Antibody substitutions at the interface with a DUF2849 protein

The target is a DUF2849 domain-containing protein from a Pseudomonadota bacterium.

Target sequence: MVPEEIPMARMVITGNRLHDGAVVWRDPDGNWSRDIADAAIYLTGGQLAKDLDAGRLEEASGLIIGVYEVEVESRDSHVAPARLRERIRAGGPTILFA

Starting antibody Fv, with heavy chain (HC) and light chain (LC) each numbered sequentially: VH: EVQLVESGGGLVQPGGSLRLSCAASGFTVSNYIMHWVRQAPGKGLEWVAYISTFLELISYADSVKGRFTISADTSKNTAYLQMNSLRAEDTAVYYCARDKHDGVVILRRSLAYWGQGTLVTVSS VL: DIQMTQSPSSLSASVGDRVTITCRASQSVNNRVAWYQQKPGKAPKLLIYSASRLYSGVPSRFSGSRSGTDFTLTISSLQPEDFATYYCQQSDSKYPPTFGQGTKVEIK

The two are predicted to dock like this:
């Protein structure tokens, strides 16, 4: 059961929509949302890698570009990127809520 | 196989307290958002609360805020609902439930796994 | 909070009938609506998620659709095991989950 007990960094998958450049987040159903609150938060590296591969195949279609993983943290019932660069990308500096 | 088993229901007087348990098997409770949903006799479904220990998130319905407390014990793989200051309108079957997604935690709550429920009756 | 207004509250139908149940959200929830079936004395079962996606093991006679804030559950040819109560639920992450009032489908 060791692989199922993952005290991992909390990871989400992001990219940009090609047609408008919007920052988007992959939800658990494989759709892309502008709201990070819809993002799937990965418990295991295996599931993360599988869904990254799927997102990169969508990248080849040209609808979503720049697919990669981002660490997130919880803040008062909300999820926000852990690193400043990613918070800025997501919508600029966020004081209390993203 | 995912299984959820509720317990702790019973008859209690108004103003009293009960603690409900949701024992989980086939998955680790701390890796998912766990929900309580209730159904008054002959009525519809009403969401009560959720907890995610992994995300450190808790939320309550307005009707129970300040009276109910949701928690989880990872060592027992069990979620709890502590119900205080019970009222007649809290009479219901209480279900615990889990999201359909395996391997991910999500804030969207399409509830695929349900226990069979435990009856709480609040009556003089 | 988001209110889900479900209609009708009950309906009578025969085996083989096409049944349609509607749910309206009080504001936009995108496609974040689920549908459940519940039989007396049993826990609800998930049928549809994300407005139109069929949950694993659910018969293909069940379908869901969205038009703006209106959501529809359709049973294309009602079977004896489909006599139950049906609930919609919004699952938008910005709001507490809320259910419609339910629709009881009864044998005619």
């Amino acid at each position: 059961m060791v692989p199922e007990e993952i005290p991992m960094a909390r990871m989400v998958i992001t990219g940009n929509r090609l047609h408008d450049g919007a920052v988007v987040w992959r939800d658990p159903d494989g759709n892309w949302s502008r709201d990070i609150a819809d993002a799937a938060i990965y418990l295991t590296g295996g599931q993360l890698a599988k869904d990254l591969d799927a997102g990169r195949l969508e990248e080849a279609s040209g609808l979503i570009i720049g697919v990669y993983e981002v660490e997130v943290e919880s803040r008062d019932s909300h999820v926000a990127p852990a690193r400043l660069r990613e918070r800025i990308r997501a919508g600029g500096p966020t004081i209390l809520f993203a | 196989e995912v299984q959820l088993v509720e317990s702790g229901g019973g008859l209690v007087q108004p103003g009293g307290s009960l603690r409900l348990s949701c024992a989980a098997s086939g998955f680790t409770v701390s890796n998912y958002i766990m929900h309580w949903v209730r159904q008054a006799p002959g009525k519809g479904l009403e969401w009560v609360a959720y907890i995610s220990t992994f995300l450190e998130l808790i939320s309550y319905a307005d009707s129970v805020k300040g009276r109910f407390t949701i928690s989880a014990d990872t060592s027992k793989n069990t979620a709890y609902l502590q119900m205080n200051s019970l009222r007649a309108e809290d009479t219901a079957v209480y279900y615990c439930a889990r999201d359909k997604h395996d391997g991910v935690v999500i804030l969207r709550r399409s509830l695929a796994y349900w226990g069979q429920g435990t009856l709480v009756t609040v009556s003089s | 909070d988001i209110q889900m207004t479900q209609s009708p509250s009950s309906l009578s139908a025969s085996v083989g009938d096409r049944v349609t149940i509607t749910c309206r959200a009080s504001q936009s929830v995108n496609n974040r609506v689920a549908w459940y079936q519940q039989k007396p004395g049993k826990a609800p079962k998930l049928l549809i998620y994300s407005a139109s996606r069929l949950y694993s093991g659910v018969p293909s006679r069940f379908s869901g659709s969205r038009s703006g804030t209106d959501f529809t559950l359709t049973i294309s040819s009602l079977q004896p095991e489909d006599f139950a109560t049906y609930y919609c639920q919004q699952s938008d992450s910005k709001y507490p989950p809320t259910f419609g009032q339910g629709t009881k489908v009864e044998i005619k």

All structures and binding outcomes described here are computed predictions, not measurements.

1. The first design combines HC L55→D, HC R108→Y and LC R53→K, and predicted affinity falls sharply. In the starting antibody, HC L55 rests against target I41, HC R108 forms salt bridges with target D27 and D29, and LC R53 also engages D29. The variant cannot be placed reliably, so its contacts are unknown. Removing a positive charge from an acidic patch and putting a carboxylate beside an isoleucine are both plausible costs.

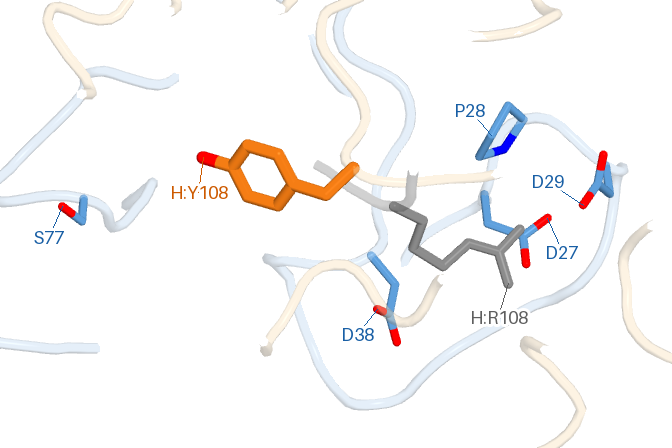
HC R108→Y, laid onto the earlier pose near target D27, D29 and D38, with the old side chain gray, the new one orange and target residues blue. Dashes in these pictures mark polar contacts in a single prediction; some don't hold up in repeat predictions, and the text doesn't count them.

2. HC H101→D with HC G103→D is predicted to be neutral, and the starting antibody remains the best design so far. HC D101 still touches target P28, but replaces a hydrogen bond to target D29 with an approach between like charges. HC D103 keeps the backbone hydrogen bond to target L43. New salt bridges, from HC R108 to target D38 and LC R53 to target D27, may offset the repulsion.

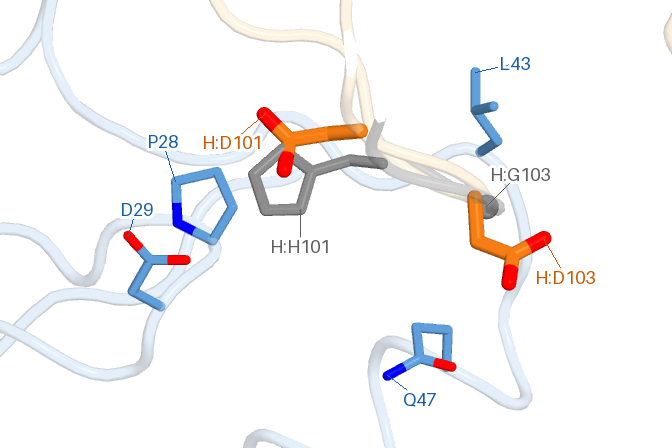
HC H101→D and HC G103→D with target P28, D29, L43 and Q47.

3. With HC T53→L, HC E56→D and HC I106→T, predicted affinity rises. Position 53 has no lasting target contact, and position 56 stays marginal. HC I106 lay against target P28 and A40; threonine keeps the P28 contact and hydrogen-bonds to the backbone of target D38 and A39. A small side chain with both a methyl and a hydroxyl seems suited to this partly polar site, although its contribution is not isolated. All three substitutions are carried forward.

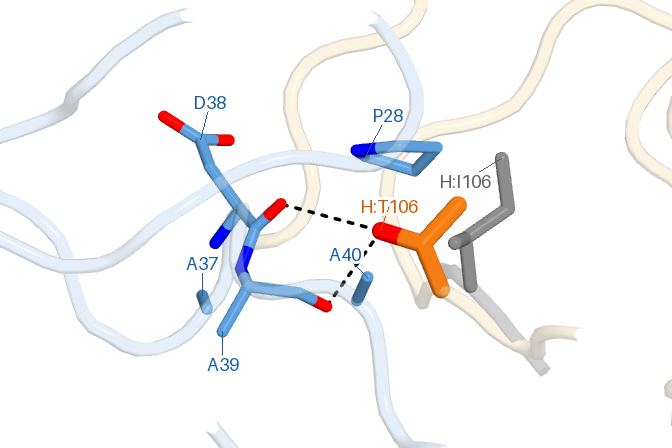
HC I106→T with target P28, D38, A39 and A40.

4. A design bearing HC F27→G, HC F54→M and LC R53→Y is predicted to bind more weakly than the best design so far. HC F54 lay against target R10, I41 and L43. Methionine keeps the backbone hydrogen bond to R10, but its side chain meets Y42 and L43. The pose shifts, and HC N31 and Y32 lose target L43. LC position 53 only grazes target N31 either way. HC position 27 is off the interface, though glycine there could loosen the first heavy-chain loop.

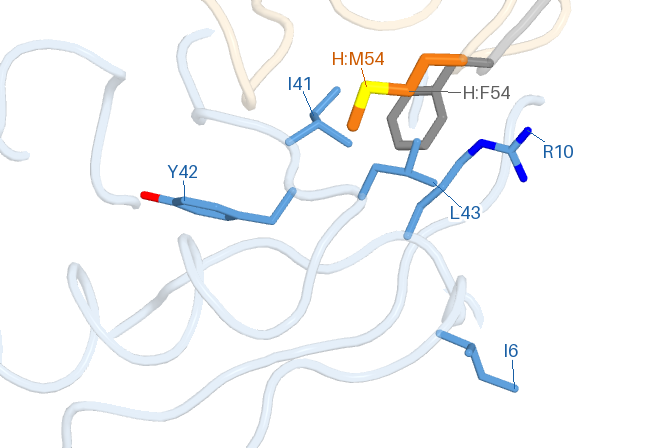
HC F54→M with target R10, I41, Y42 and L43.

5. HC T28→V, HC N31→D and LC Y49→W together leave predicted affinity essentially unchanged, and are not retained. Position 28 stays clear of the target, and HC D31 touches target L43 as the similarly shaped asparagine did. The larger LC W49 makes fuller contact with target D29, while HC H101 loses its hydrogen bond to that residue, perhaps an even exchange.

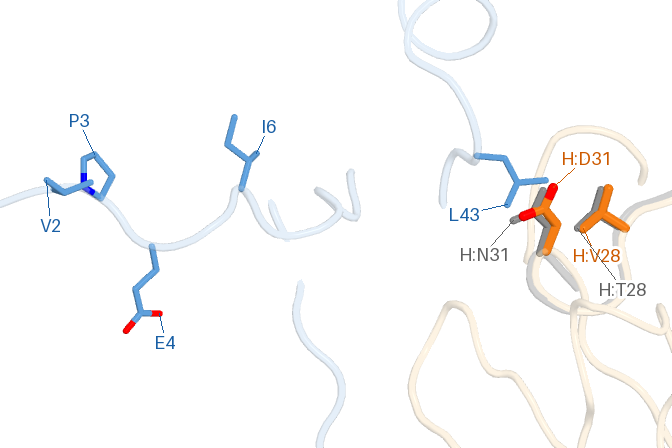
HC N31→D and HC T28→V with target V2, P3, E4, I6 and L43.

6. Pairing HC L55→I with HC V105→K is predicted to be strongly deleterious. HC L55 touched target I41 and made a backbone hydrogen bond to target S74; isoleucine gives these up for target R10, V72, E73 and V79. HC K105 retains the backbone pairing with I41, but its side chain lies against I41 rather than L43. HC N31 and Y32 also lose L43. Branching nearer the backbone at 55, a charge among nonpolar residues at 105, or both may be responsible.

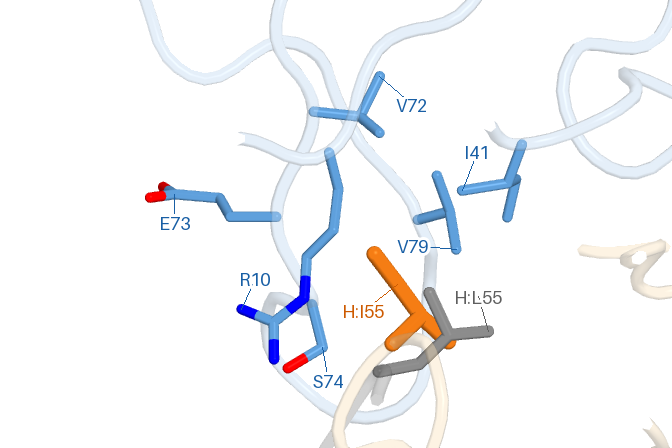
HC L55→I with target R10, I41, V72, E73, S74 and V79.

7. For HC F54→D with HC D56→N, the prediction is neutral, and the best design so far stands. Aspartate at 54 loses the ring's contacts with target I41 and L43 and the backbone hydrogen bond to target R10, but forms a salt bridge with R10. Position 56 remains peripheral. Charge pairing with this arginine appears able to stand in for aromatic packing.

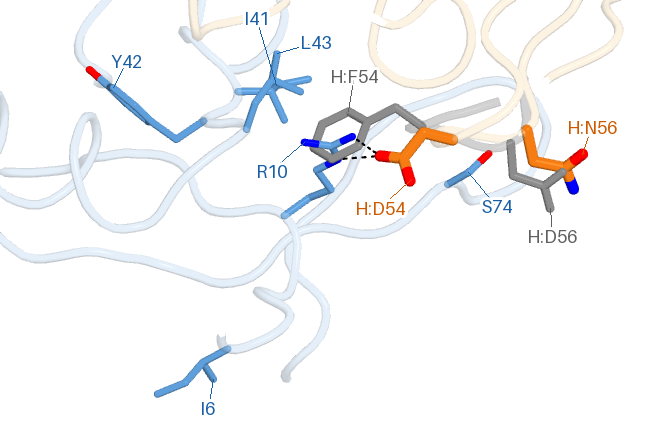
HC F54→D and HC D56→N with target R10, I41, L43 and S74.

8. Introducing HC D56→Y and HC T106→L makes predicted affinity fall steeply. Tyrosine, like aspartate, only brushes target R10 and S74. HC L106 still meets target P28 but has no hydroxyl for the backbone of D38 and A39, and HC R108 loses its salt bridge to target D27. Together with design 3, this suggests that 106 favors threonine over larger hydrocarbon side chains, though position 56 changes in both designs.

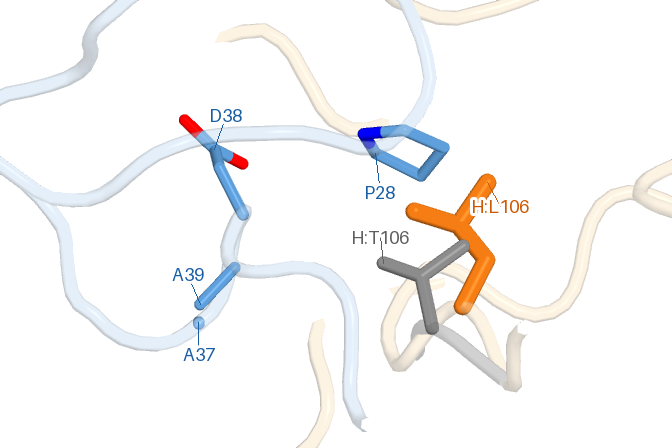
HC T106→L with target P28, A37, D38 and A39.

9. The combination of HC K100→I and HC H101→D is predicted to be neutral and is set aside. The salt bridge from HC K100 and the hydrogen bond from HC H101, both to target D29, disappear, while HC D101 stays against target P28. The pose shifts, HC R108 reaches P28, and LC R32 gains a salt bridge to target D35. The lost bonds seem replaceable, as exposed polar interactions often are.

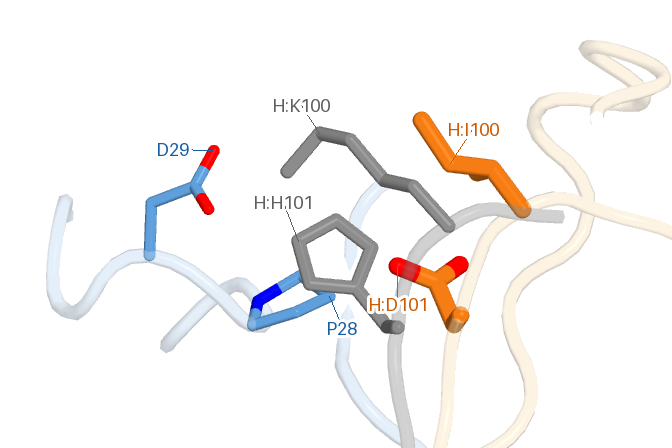
HC K100→I and HC H101→D with target P28 and D29.

10. With HC V104→S, LC Y49→W and LC S50→A, the antibody is predicted to bind much more weakly. HC V104 nestled among target P28, A40 and Y42, whereas the small, polar serine reaches only Y42. LC W49 again lies against target D29, and LC A50 gives up a faint contact with it. Because the tryptophan was tolerated in design 5, the lost nonpolar contacts at 104 are the likeliest cause.

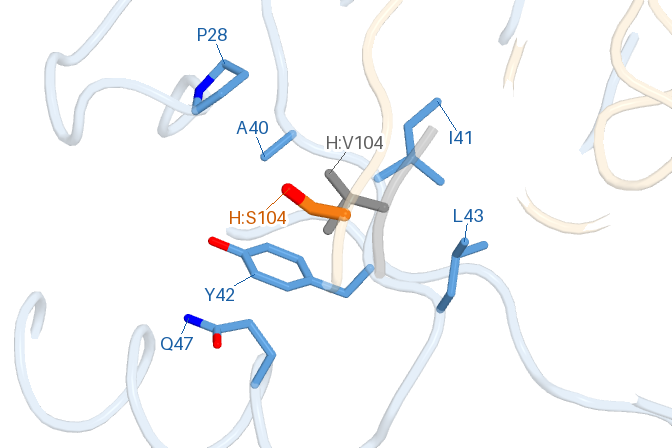
HC V104→S with target P28, A40 and Y42.

11. Predicted affinity falls with HC N31→D, HC V104→A and LC S93→T. HC D31 keeps target L43, as in the neutral design 5. HC A104 holds target A40 and Y42 but no longer reaches P28. LC T93 still touches target A37, yet loses serine's hydrogen bonds to the A37 backbone and to D38. Either loss could matter, and the milder decline than in design 10 is consistent with alanine preserving more of valine's packing.

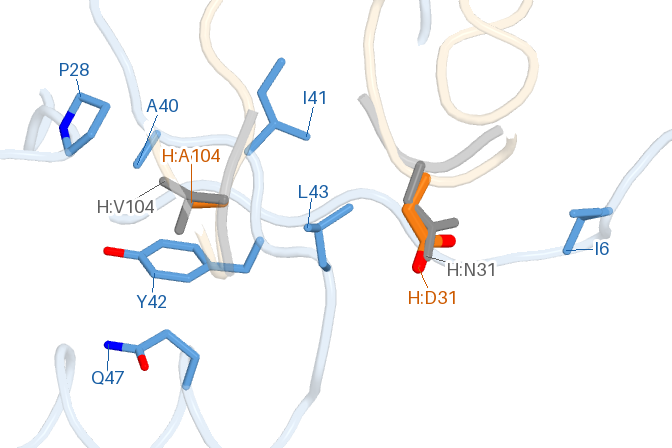
HC V104→A and HC N31→D with target P28, A40, Y42 and L43.

12. HC L55→M, HC V105→G and LC R32→L are jointly predicted to be deleterious. Methionine spreads over target R10, I41, V72 to S74 and V79, but lacks the backbone hydrogen bond to S74. Glycine keeps the backbone pairing with I41 and has no side chain to cover target L43, whose backbone bond to HC G103 also disappears. LC L32 cannot form arginine's salt bridge to target D38, and LC D92 now approaches that like charge. The methionine's wider reach apparently does not compensate.

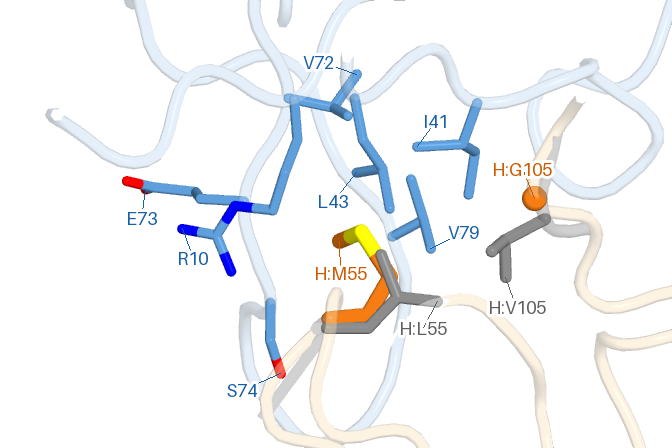
HC L55→M and HC V105→G with target R10, I41, L43, S74 and V79.

13. Under HC F54→M, HC L55→F and HC L107→R, predicted affinity drops markedly. The pose shifts: HC M54 touches target R10 but leaves I41 and L43, and takes over the backbone hydrogen bond to S74 from position 55. HC F55 lies against target I41 and V79. Position 107 is marginal before and after, while HC L57 loses S74 and HC V104 loses target P28. The bulkier ring at 55 may push its loop out of register.

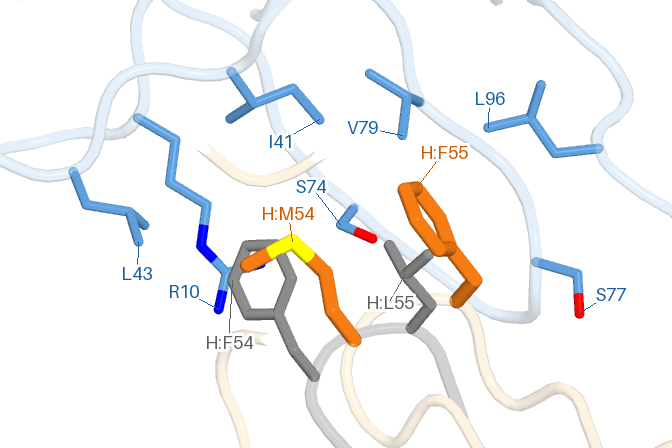
HC F54→M and HC L55→F, with the old binder laid onto the new pose, near target R10, I41, L43, S74 and V79.

14. The set HC N31→L, HC G103→Q and HC A112→G is predicted to be beneficial. Leucine at 31 offers target L43 a nonpolar partner in place of an amide. HC Q103 preserves the backbone hydrogen bond to L43 and adds a side chain that reaches target Q47. Position 112 is away from the target. Elsewhere, LC R32 gains a salt bridge to target D35, and LC Y49 replaces HC H101 in hydrogen bonding to D29. Better coverage around L43 plausibly helps, and all three substitutions enter the best design so far.

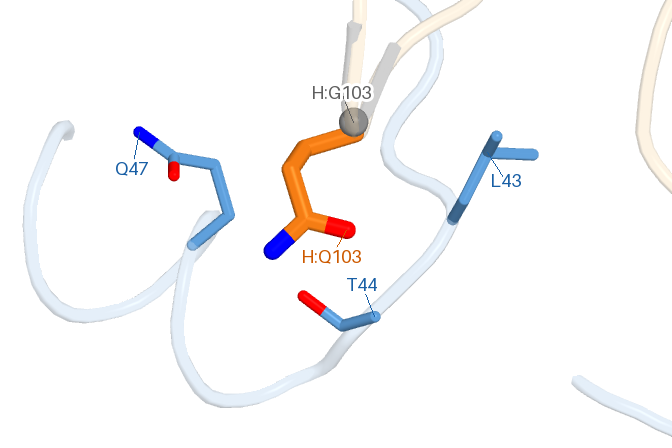
HC G103→Q with target L43, T44 and Q47.

15. When HC H101→S is joined with HC V105→W, the design is predicted to bind far more weakly. Serine loses the contact with target P28 that both histidine and aspartate maintained. Tryptophan keeps valine's contacts with target I41 and L43, including the backbone pairing, but HC L31 and Y32 lose L43 and HC L107 loses target V79. The large indole may crowd out its neighbors.

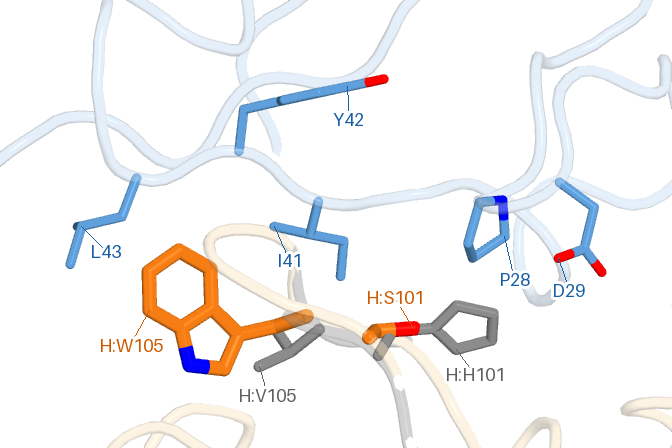
HC H101→S and HC V105→W with target P28, D29, I41 and L43.

16. With HC R109→H and LC Y95→S, predicted affinity rises, and both substitutions are kept. Neither position holds a contact with the target before or after. HC Q103 nevertheless gains a hydrogen bond to target Q47, and HC T106 and L107 gain hydrogen bonds to the backbone of target A37, while HC R108 loses a salt bridge to D38. The third heavy-chain loop may settle more closely onto the target, but direct contacts do not explain why.

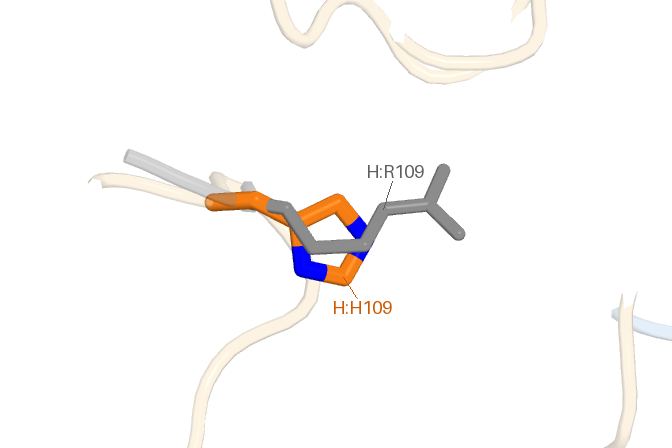
HC R109→H, with no target residue near enough to be drawn.

Design 16 is the best overall. It carries the substitutions from designs 3, 14 and 16, has a confidently modelled interface, and is predicted to bind much more tightly than the starting antibody.

Final sequence: VH: EVQLVESGGGLVQPGGSLRLSCAASGFTVSLYIMHWVRQAPGKGLEWVAYISLFLDLISYADSVKGRFTISADTSKNTAYLQMNSLRAEDTAVYYCARDKHDQVVTLRHSLGYWGQGTLVTVSS VL: DIQMTQSPSSLSASVGDRVTITCRASQSVNNRVAWYQQKPGKAPKLLIYSASRLYSGVPSRFSGSRSGTDFTLTISSLQPEDFATYYCQQSDSKSPPTFGQGTKVEIK

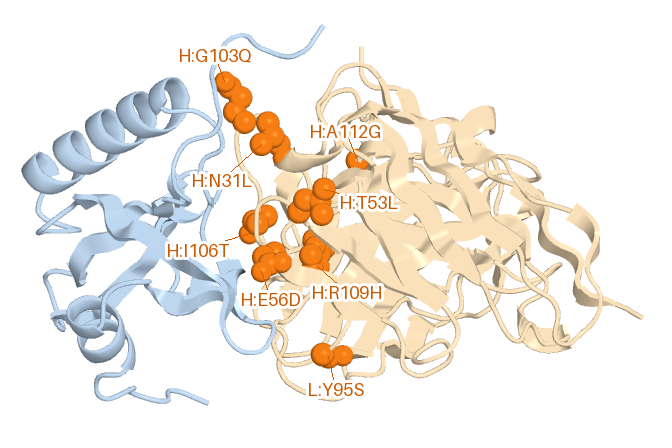
The final complex, with the target pale blue, the binder pale orange and side chains that differ from the start as orange spheres.

The predictions favor a binder whose third heavy-chain loop pairs backbone to backbone with the target, through HC Q103 to L43, HC V105 to I41 and HC L107 to A37. Its side chains should be closely sized: glutamine at 103 to reach target Q47, valine at 104 among P28, A40 and Y42, valine at 105 against L43, and threonine at 106 to bond with the backbone of A37 to A39. HC L31, Y32 and F54 complete the cover over target L43, though aspartate at 54 is tolerated as a partner for R10. HC L55 supplies nonpolar contact with target I41 and a backbone bond to S74. The target's acidic D27, D29, D35 and D38 are met by arginines at HC 108, LC 32 and LC 53, while HC 100 and 101 appear more permissive of charge changes.

Since substitutions always come in groups, the cautions are inferences. The predictions disfavor replacing HC L55, shrinking HC V104, putting a charged, bulky or absent side chain at HC 105, placing leucine at HC 106, and removing the arginines that face the acidic patch.